# Side-chain substitutions in a minibinder against dihydrofolate reductase

Target, an alphaproteobacterial dihydrofolate reductase: MFNFSLIVAVAENRVIGQNGSMPWDLPSDLSNFKKFTMNKPMIMGRKTWDSIGRPLPGRDNIVVTRQKKLKNDGVIFCENIEQSISKAEECAKKRNTKEIMVIGGEYLFNYFLKIASKIYYTQVHSSPDGDVFFPNFDKDLYNETFTGEITKMEGDSCSHRLKIFEKK

Starting binder, 83 residues: MEEEKKSWKELLERYKERILDAIANEPDDKFLMFYQLWRRLLNSKSKEEAVEKFRSFIERQLFLFSEDVRELFREALKELENQ

The predicted pose of the binder on its target:
Amino acid sequence: MFNFSLIVAVAENRVIGQNGSMPWDLPSDLSNFKKFTMNKPMIMGRKTWDSIGRPLPGRDNIVVTRQKKLKNDGVIFCENIEQSISKAEECAKKRNTKEIMVIGGEYLFNYFLKIASKIYYTQVHSSPDGDVFFPNFDKDLYNETFTGEITKMEGDSCSHRLKIFEKK
Amino acid sequence: MEEEKKSWKELLERYKERILDAIANEPDDKFLMFYQLWRRLLNSKSKEEAVEKFRSFIERQLFLFSEDVRELFREALKELENQ
Repeated sequence: MFNFSLIVAVAENRVIGQNGSMPWDLPSDLSNFKKFTMNKPMIMGRKTWDSIGRPLPGRDNIVVTRQKKLKNDGVIFCENIEQSISKAEECAKKRNTKEIMVIGGEYLFNYFLKIASKIYYTQVHSSPDGDVFFPNFDKDLYNETFTGEITKMEGDSCSHRLKIFEKK
Repeated sequence: MEEEKKSWKELLERYKERILDAIANEPDDKFLMFYQLWRRLLNSKSKEEAVEKFRSFIERQLFLFSEDVRELFREALKELENQ
């Protein structure tokens, strides 16, 4: 049995992106991202792939896109979500892990919220302009099993707080 | 579309390659910090907006990089300001 987890940084107004990038700078949250995704399959959409720019080492980089001519030796391109699930499960078996990460964007978050067991949710204390949003989800379906301290490390543009939601 | 707007973006693309080479052996979170910055710069509405964002990065985050990489960032900002 494989579990799907979302990982996302979300502003107070639910913004997660603007013009293909994040409208904040949180180096300390990038450390969390690396920690929680290392040695796991990662499923992402094409726009999220564009924002990362290279396959991230130590993790399977699985990209959902309808573009059939994309090639990168470090990336598994899938035509649809169903293929990405199948490929992610193959990768998870090879890594001897049961957790599959979904790292965005909005389209994949909407789909995977229906079946995810866990959300790694960085609450970003900012309300920037944005054109991509994290979907509303029914928090009554989840337990907040971890509530981090409010953090602003040197280099962060604003404070933030990690929360982990696990489905009841 | 004016050639001047493409000119400063082409400058940024050239420095992108130099900085990527300089951070090749650093942890991948340094790569992500750099890549997110560069996308924000290239998506700016004007050179002036890009300069402002770049200056802000220099002030807040440059210390997270090695001295050789810091010099490349400073050089890139200086040349961008002169475009």

The site includes target loops around N19–D25, G53–R59 and E154–S157, along with helical positions such as P27, L30, K34 and D50–I52. The binder meets it with helix 2 (contacts from D28 to N43) and helix 3 (R60 to L64).

All structures and effects come from prediction, and none is confirmed by experiment. Each design is compared with the parent sequence, the best obtained up to that point. Substitutions always refer to the binder, and target residues are identified as such.

## 1. P27E and F63Y

With P27E and F63Y, the predicted association with the target deteriorates. In the parent, the binder's loop residue P27 grazes target K34, while F63 rests against target E154 and G155. Glutamate frees the backbone just before helix 2 and tyrosine adds a hydroxyl, but the variant cannot be placed reliably, so neither can be singled out.

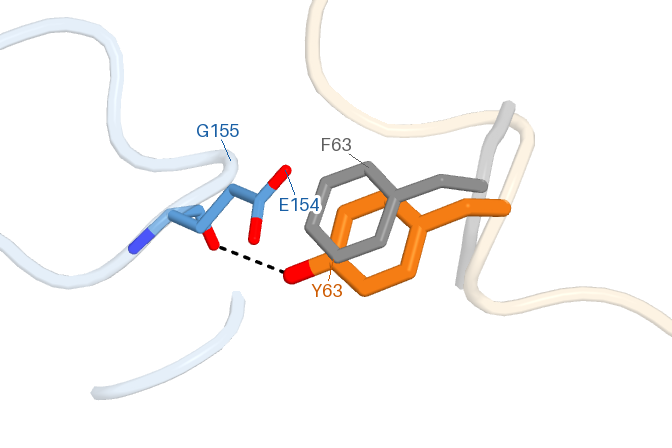
F63Y near target E154 and G155, with the old side chain gray, the new one orange and target residues blue. Only one of the repeated predictions is pictured each time, with dashes for its possible hydrogen bonds; the text goes by what most predictions agree on, which may be fewer bonds.

## 2. Q36H and F63Q

Under Q36H and F63Q, the interface is expected to weaken. Q36, in helix 2, only brushes target M22 in the parent. Glutamine at 63 removes the ring lying against target E154 and G155, plausibly the greater loss, although the variant's binding mode is uncertain. The starting sequence remains the parent.

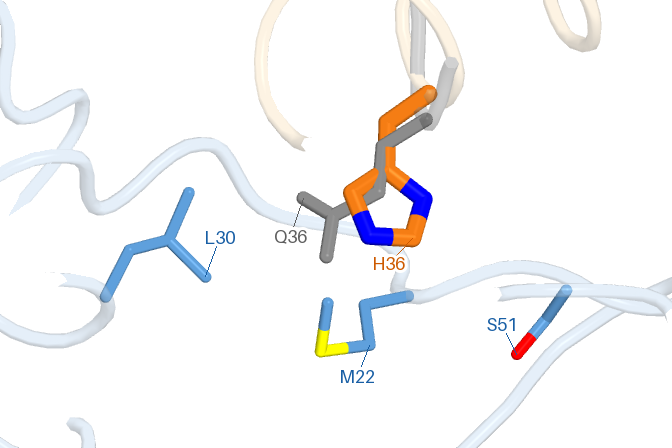
Q36H with target M22, L30 and S51.

## 3. M33Y, R60T and L64V

M33Y, R60T and L64V yield a binder predicted to grip the target far less firmly. The parent's M33 and L64 both contact target P27, and R60 reaches target S157. No dependable complex emerges. A rigid ring at 33 and shorter, β-branched residues in helix 3 may spoil the fit around the proline.

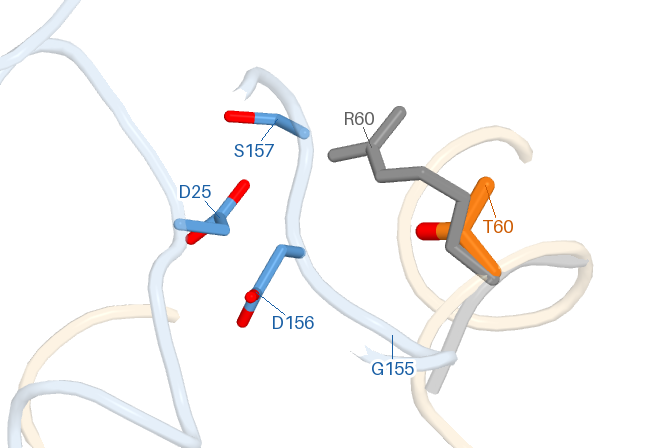
R60T, laid onto the earlier pose, with target D25 and G155–S157.

## 4. D28E and F31Y

The D28E/F31Y variant should, by prediction, bind more tightly than the parent. D28 forms salt bridges with target K34 and R59 and touches P57; the longer E28 keeps the R59 bridge and lies against K34 and L56. Y31 preserves the ring's contact with target R54 and adds a hydrogen bond to it.

Binder D29 and L32 also gain contact with target L30, while R39 loses a hydrogen bond to the target D50 backbone. Either substitution could account for the gain, and both are carried forward.

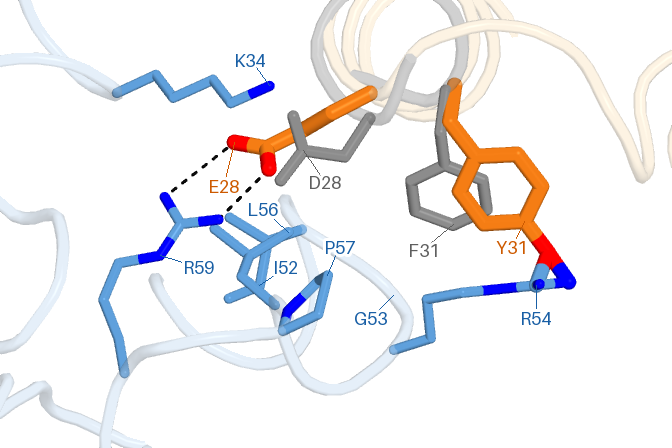
D28E and F31Y with target K34, R54, L56, P57 and R59.

## 5. L20I and Q61Y

In the presence of L20I and Q61Y, modelled binding appears diminished. L20, in helix 1, is marginal to target R54, whereas Q61 fits against target D25, P27 and G155 and hydrogen-bonds to the G155 backbone. Tyrosine may be too bulky there, but the variant's placement is too uncertain to tell.

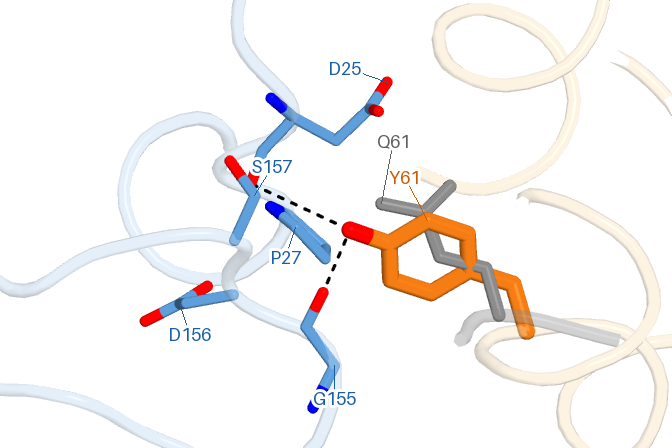
Q61Y with target D25, P27 and G155.

## 6. Y31Q and R39S

With Y31Q and R39S, the predicted association seems to hold. Q31 reproduces tyrosine's hydrogen bond and contact with target R54. S39 keeps a hydrogen bond to the target G20 backbone but gives up arginine's contact with D50 and S51. Neither large side chain seems essential in this background, and the parent is retained.

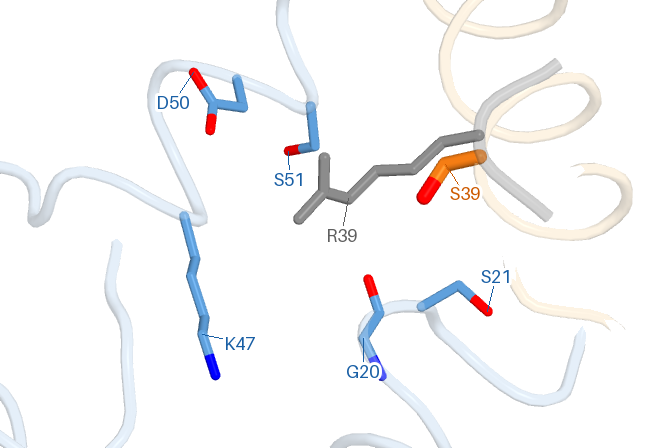
R39S with target G20, S21, D50 and S51.

## 7. D29A, L32A and M33Y

Under D29A, L32A and M33Y, the computed interface becomes much weaker. In the parent, D29 touches target L30, L32 sits against target L30 and I52, and M33 covers target P27. The variant has no well-defined position. Trimming leucine probably leaves this hydrophobic patch unfilled, though M33Y, shared with design 3, may also contribute.

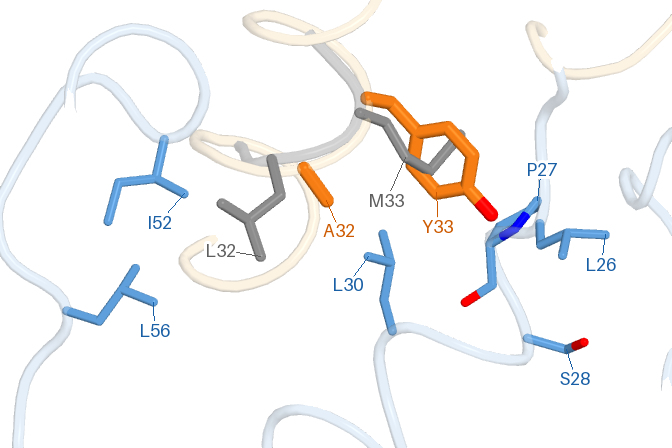
M33Y and L32A, laid onto the earlier pose, with target P27, L30, I52 and L56.

## 8. L32K and Q61M

L32K and Q61M yield a binder expected to hold the target far less firmly. Lysine brings a charge to the position facing target L30 and I52, and methionine removes the amide bonded to the target G155 backbone. Burying a charge is the likelier penalty, although no trustworthy structure is available to confirm it.

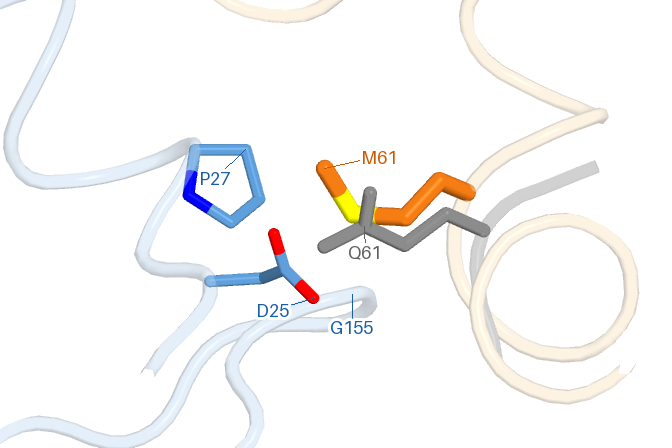
Q61M with target D25, P27 and G155.

## 9. S7E and Y35R

The S7E/Y35R variant is predicted to bind far more tightly than the parent. Y35 simply leans on target I52 and G53, whereas R35 hydrogen-bonds to the backbone of target D50, S51 and I52. Carbonyls exposed at a helix end are natural partners for a guanidinium group.

Binder Y31 also gains a hydrogen bond to the target I52 backbone, while R39 and R60 lose some contact. Position 7, in helix 1, has no steady target contact before or after, which points to Y35R without isolating it. Both substitutions enter the parent sequence.

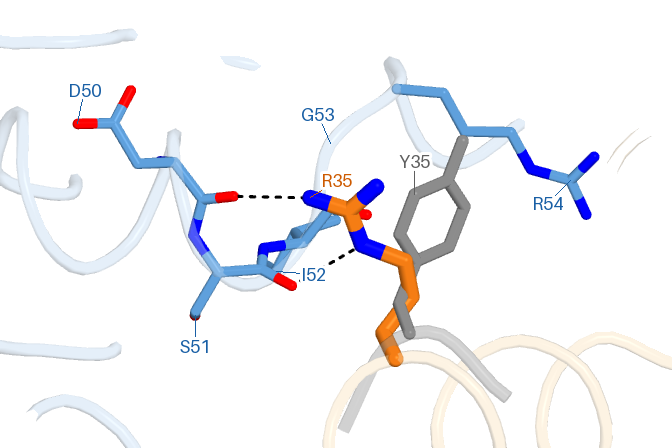
Y35R with target D50–R54.

## 10. M33W, R39Y and R60Q

In the presence of M33W, R39Y and R60Q, predicted binding is sharply diminished. W33 keeps methionine's contacts with target P27 and L30 and extends to D25, while binder L32 shifts from target L30 to F33. Y39 touches target G20 and S51 but loses the G20 backbone hydrogen bond. Position 60 stays peripheral to target G155. Crowding by the rings is possible, but these contacts do not explain so large a drop.

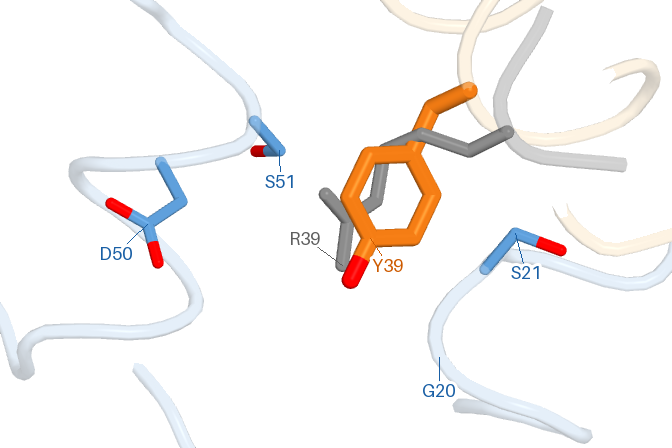
R39Y with target G20, S21, D50 and S51.

## 11. L32F and R40Q

With L32F and R40Q, the modelled association deteriorates. F32 extends leucine's contacts with target L30 and I52 to F33 and L56. Q40 trades a salt bridge with target D25 for a hydrogen bond to the M22 backbone. Binder Q36 gains hydrogen bonds to target W24 and D25, but R35 loses its bond to target I52. The lost charge pair, or displacement by the ring, may outweigh the added contacts.

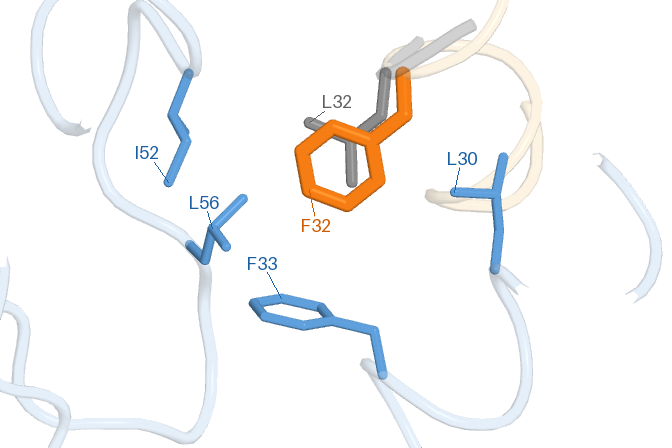
L32F with target L30, F33, I52 and L56.

## 12. E28W, D29V and R40Y

Under E28W, D29V and R40Y, the interface is expected to become far weaker. The substitutions remove the charges that pair with target R59 and D25, and put a poor helix former beside target L30. Losing both salt bridges is a plausible cause, though the resulting complex is poorly defined.

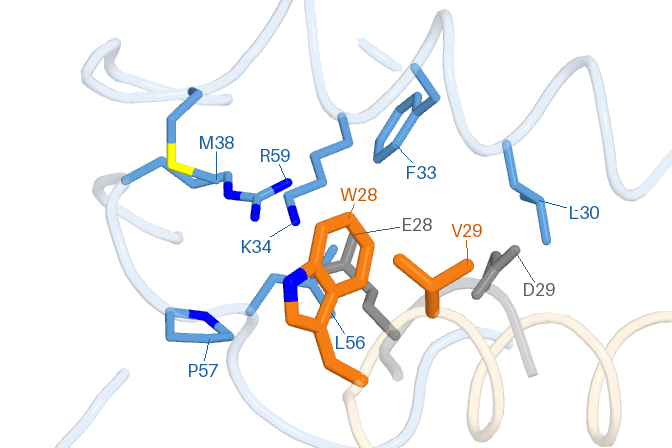
E28W and D29V with target L30, K34, L56 and R59.

## 13. R39M, F57Y and Q61L

R39M, F57Y and Q61L yield a binder predicted to grip more firmly. M39 rests on target S21 in place of arginine's contacts with G20 and S51. Position 57, in helix 3, still only skims target D25. L61 gives up the hydrogen bond to target G155 but lies against D25, P27 and G155, where the proline suits a nonpolar partner.

Binder R60 now forms a salt bridge with target D25 and L32 reaches target F33, while R35 releases the target I52 backbone. Better nonpolar fit and the new charge pair may both help. All three substitutions are carried forward.

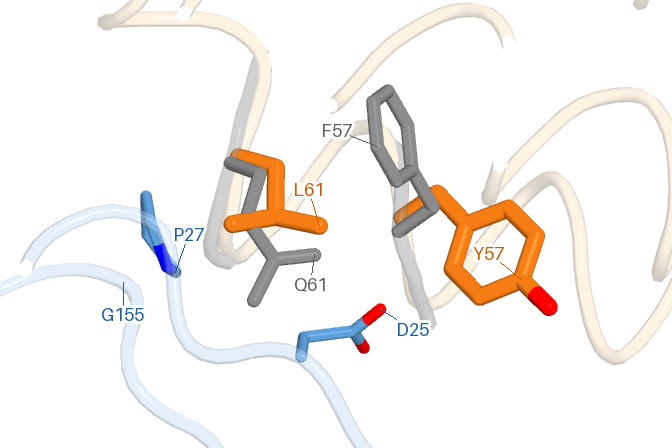
Q61L and F57Y with target D25, P27 and G155.

## 14. E28Q and L64I

The E28Q/L64I variant should, according to the prediction, bind far less tightly than the parent. Both changes are conservative in size, yet the binder no longer settles convincingly on the target. Glutamine cannot form the salt bridge with target R59, and isoleucine alters the shape presented to target P27; either could be responsible.

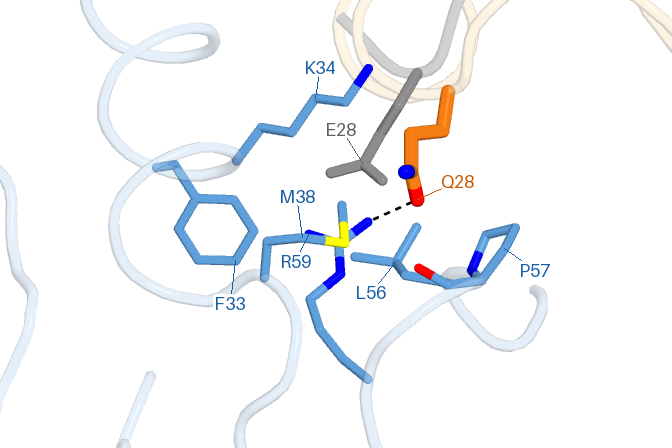
E28Q with target K34, L56, P57 and R59.

## 15. L32F, R35H and L61G

In the presence of L32F, R35H and L61G, computed binding appears greatly diminished. F32 exchanges target F33 for M22. The shorter H35 touches target S51–G53 and keeps the backbone hydrogen bond to D50, but loses the one to S51. G61 abandons target D25, P27 and G155, and may loosen helix 3. Binder Y31 and R40 also lose bonds to target I52 and W24, respectively, suggesting a broadly disturbed fit.

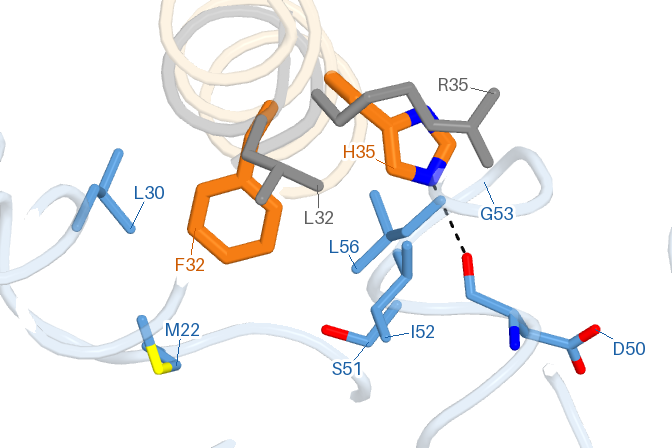
R35H and L32F with target M22, L30 and D50–G53.

## 16. L20V, A24E and D29E

With L20V, A24E and D29E, the predicted association is essentially unchanged. Position 20 makes no steady contact, loop position 24 stays at the fringe of target R54, and E29 turns a glancing contact with target L30 into a closer one. These peripheral positions seem tolerant, and the parent is retained.

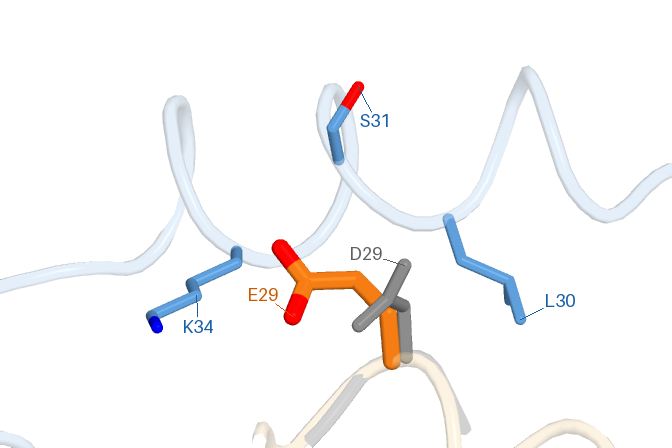
D29E with target L30, S31 and K34.

## 17. L32S and R35E

Under L32S and R35E, the modelled interface becomes much weaker. Serine withdraws the hydrophobic bulk facing target L30, F33 and I52, and glutamate cannot donate hydrogen bonds to the target D50 and S51 carbonyls. Both are likely costs, although the variant's orientation remains unresolved.

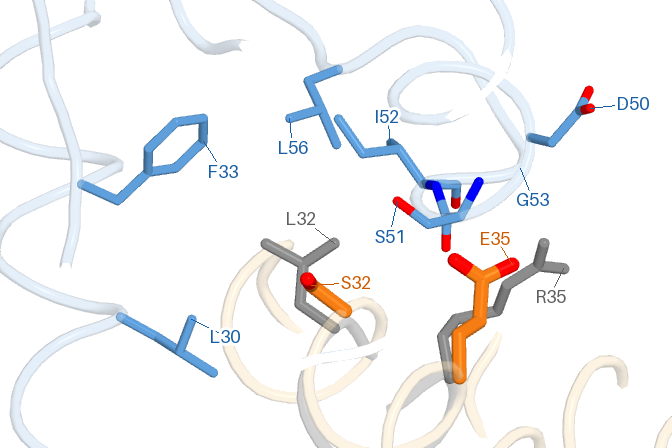
L32S and R35E, laid onto the earlier pose, with target L30, F33 and D50–I52.

## 18. E28N and F63L

E28N and F63L yield a binder expected to grip far less firmly. Asparagine is shorter than glutamate and lacks the charge for target R59, while leucine removes the flat ring against target E154 and G155. No reliable arrangement is obtained. The result echoes earlier losses involving each position but cannot separate them.

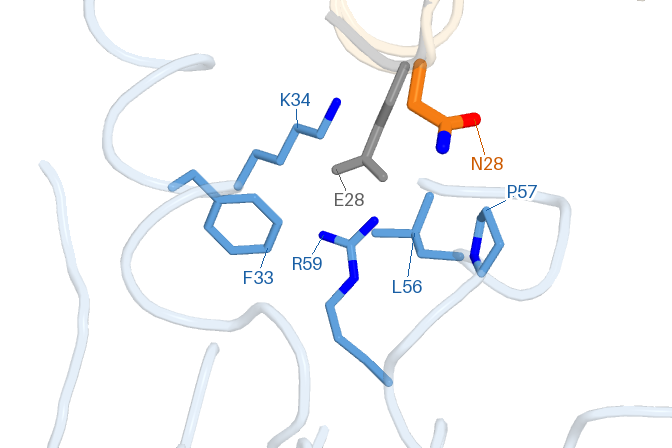
E28N with target K34, L56, P57 and R59.

## What the predictions favor

The best sequence is design 13, which carries S7E, D28E, F31Y, Y35R, R39M, F57Y and Q61L. Its interface is modelled with confidence, and its predicted binding is far better than that of the starting binder.

Final binder: MEEEKKEWKELLERYKERILDAIANEPEDKYLMFRQLWMRLLNSKSKEEAVEKFRSYIERLLFLFSEDVRELFREALKELENQ

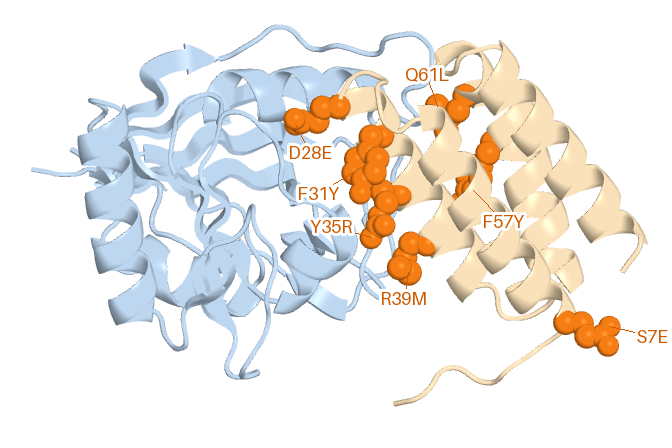
The final complex, with the target pale blue, the binder pale orange and side chains that differ from the start as orange spheres.

Every design changes several residues, so individual preferences are inferences. The predictions favor a nonpolar center of moderate bulk: binder L32 against target L30, F33 and I52, and binder M33, L61 and L64 around target P27. Binder F63 covers target E154 and G155.

Around this center, they favor an acid at 28 for target R59, arginine at 35 for the target D50 and S51 backbone, and arginines at 40 and 60 for target D25. A hydrogen-bonding residue at 31 suits target I52 and R54. Position 39 accepts arginine, serine or methionine, and positions 20, 24 and 29 allow some variation. Binder N43 bonds to the target N19 backbone but is untested.

The predictions argue against removing the charges at 28 or 40, histidine or glutamate at 35, and replacing L32, F63 or L64. Large rings at 33, and tyrosine or glycine at 61, likewise appear only in designs predicted to bind less well.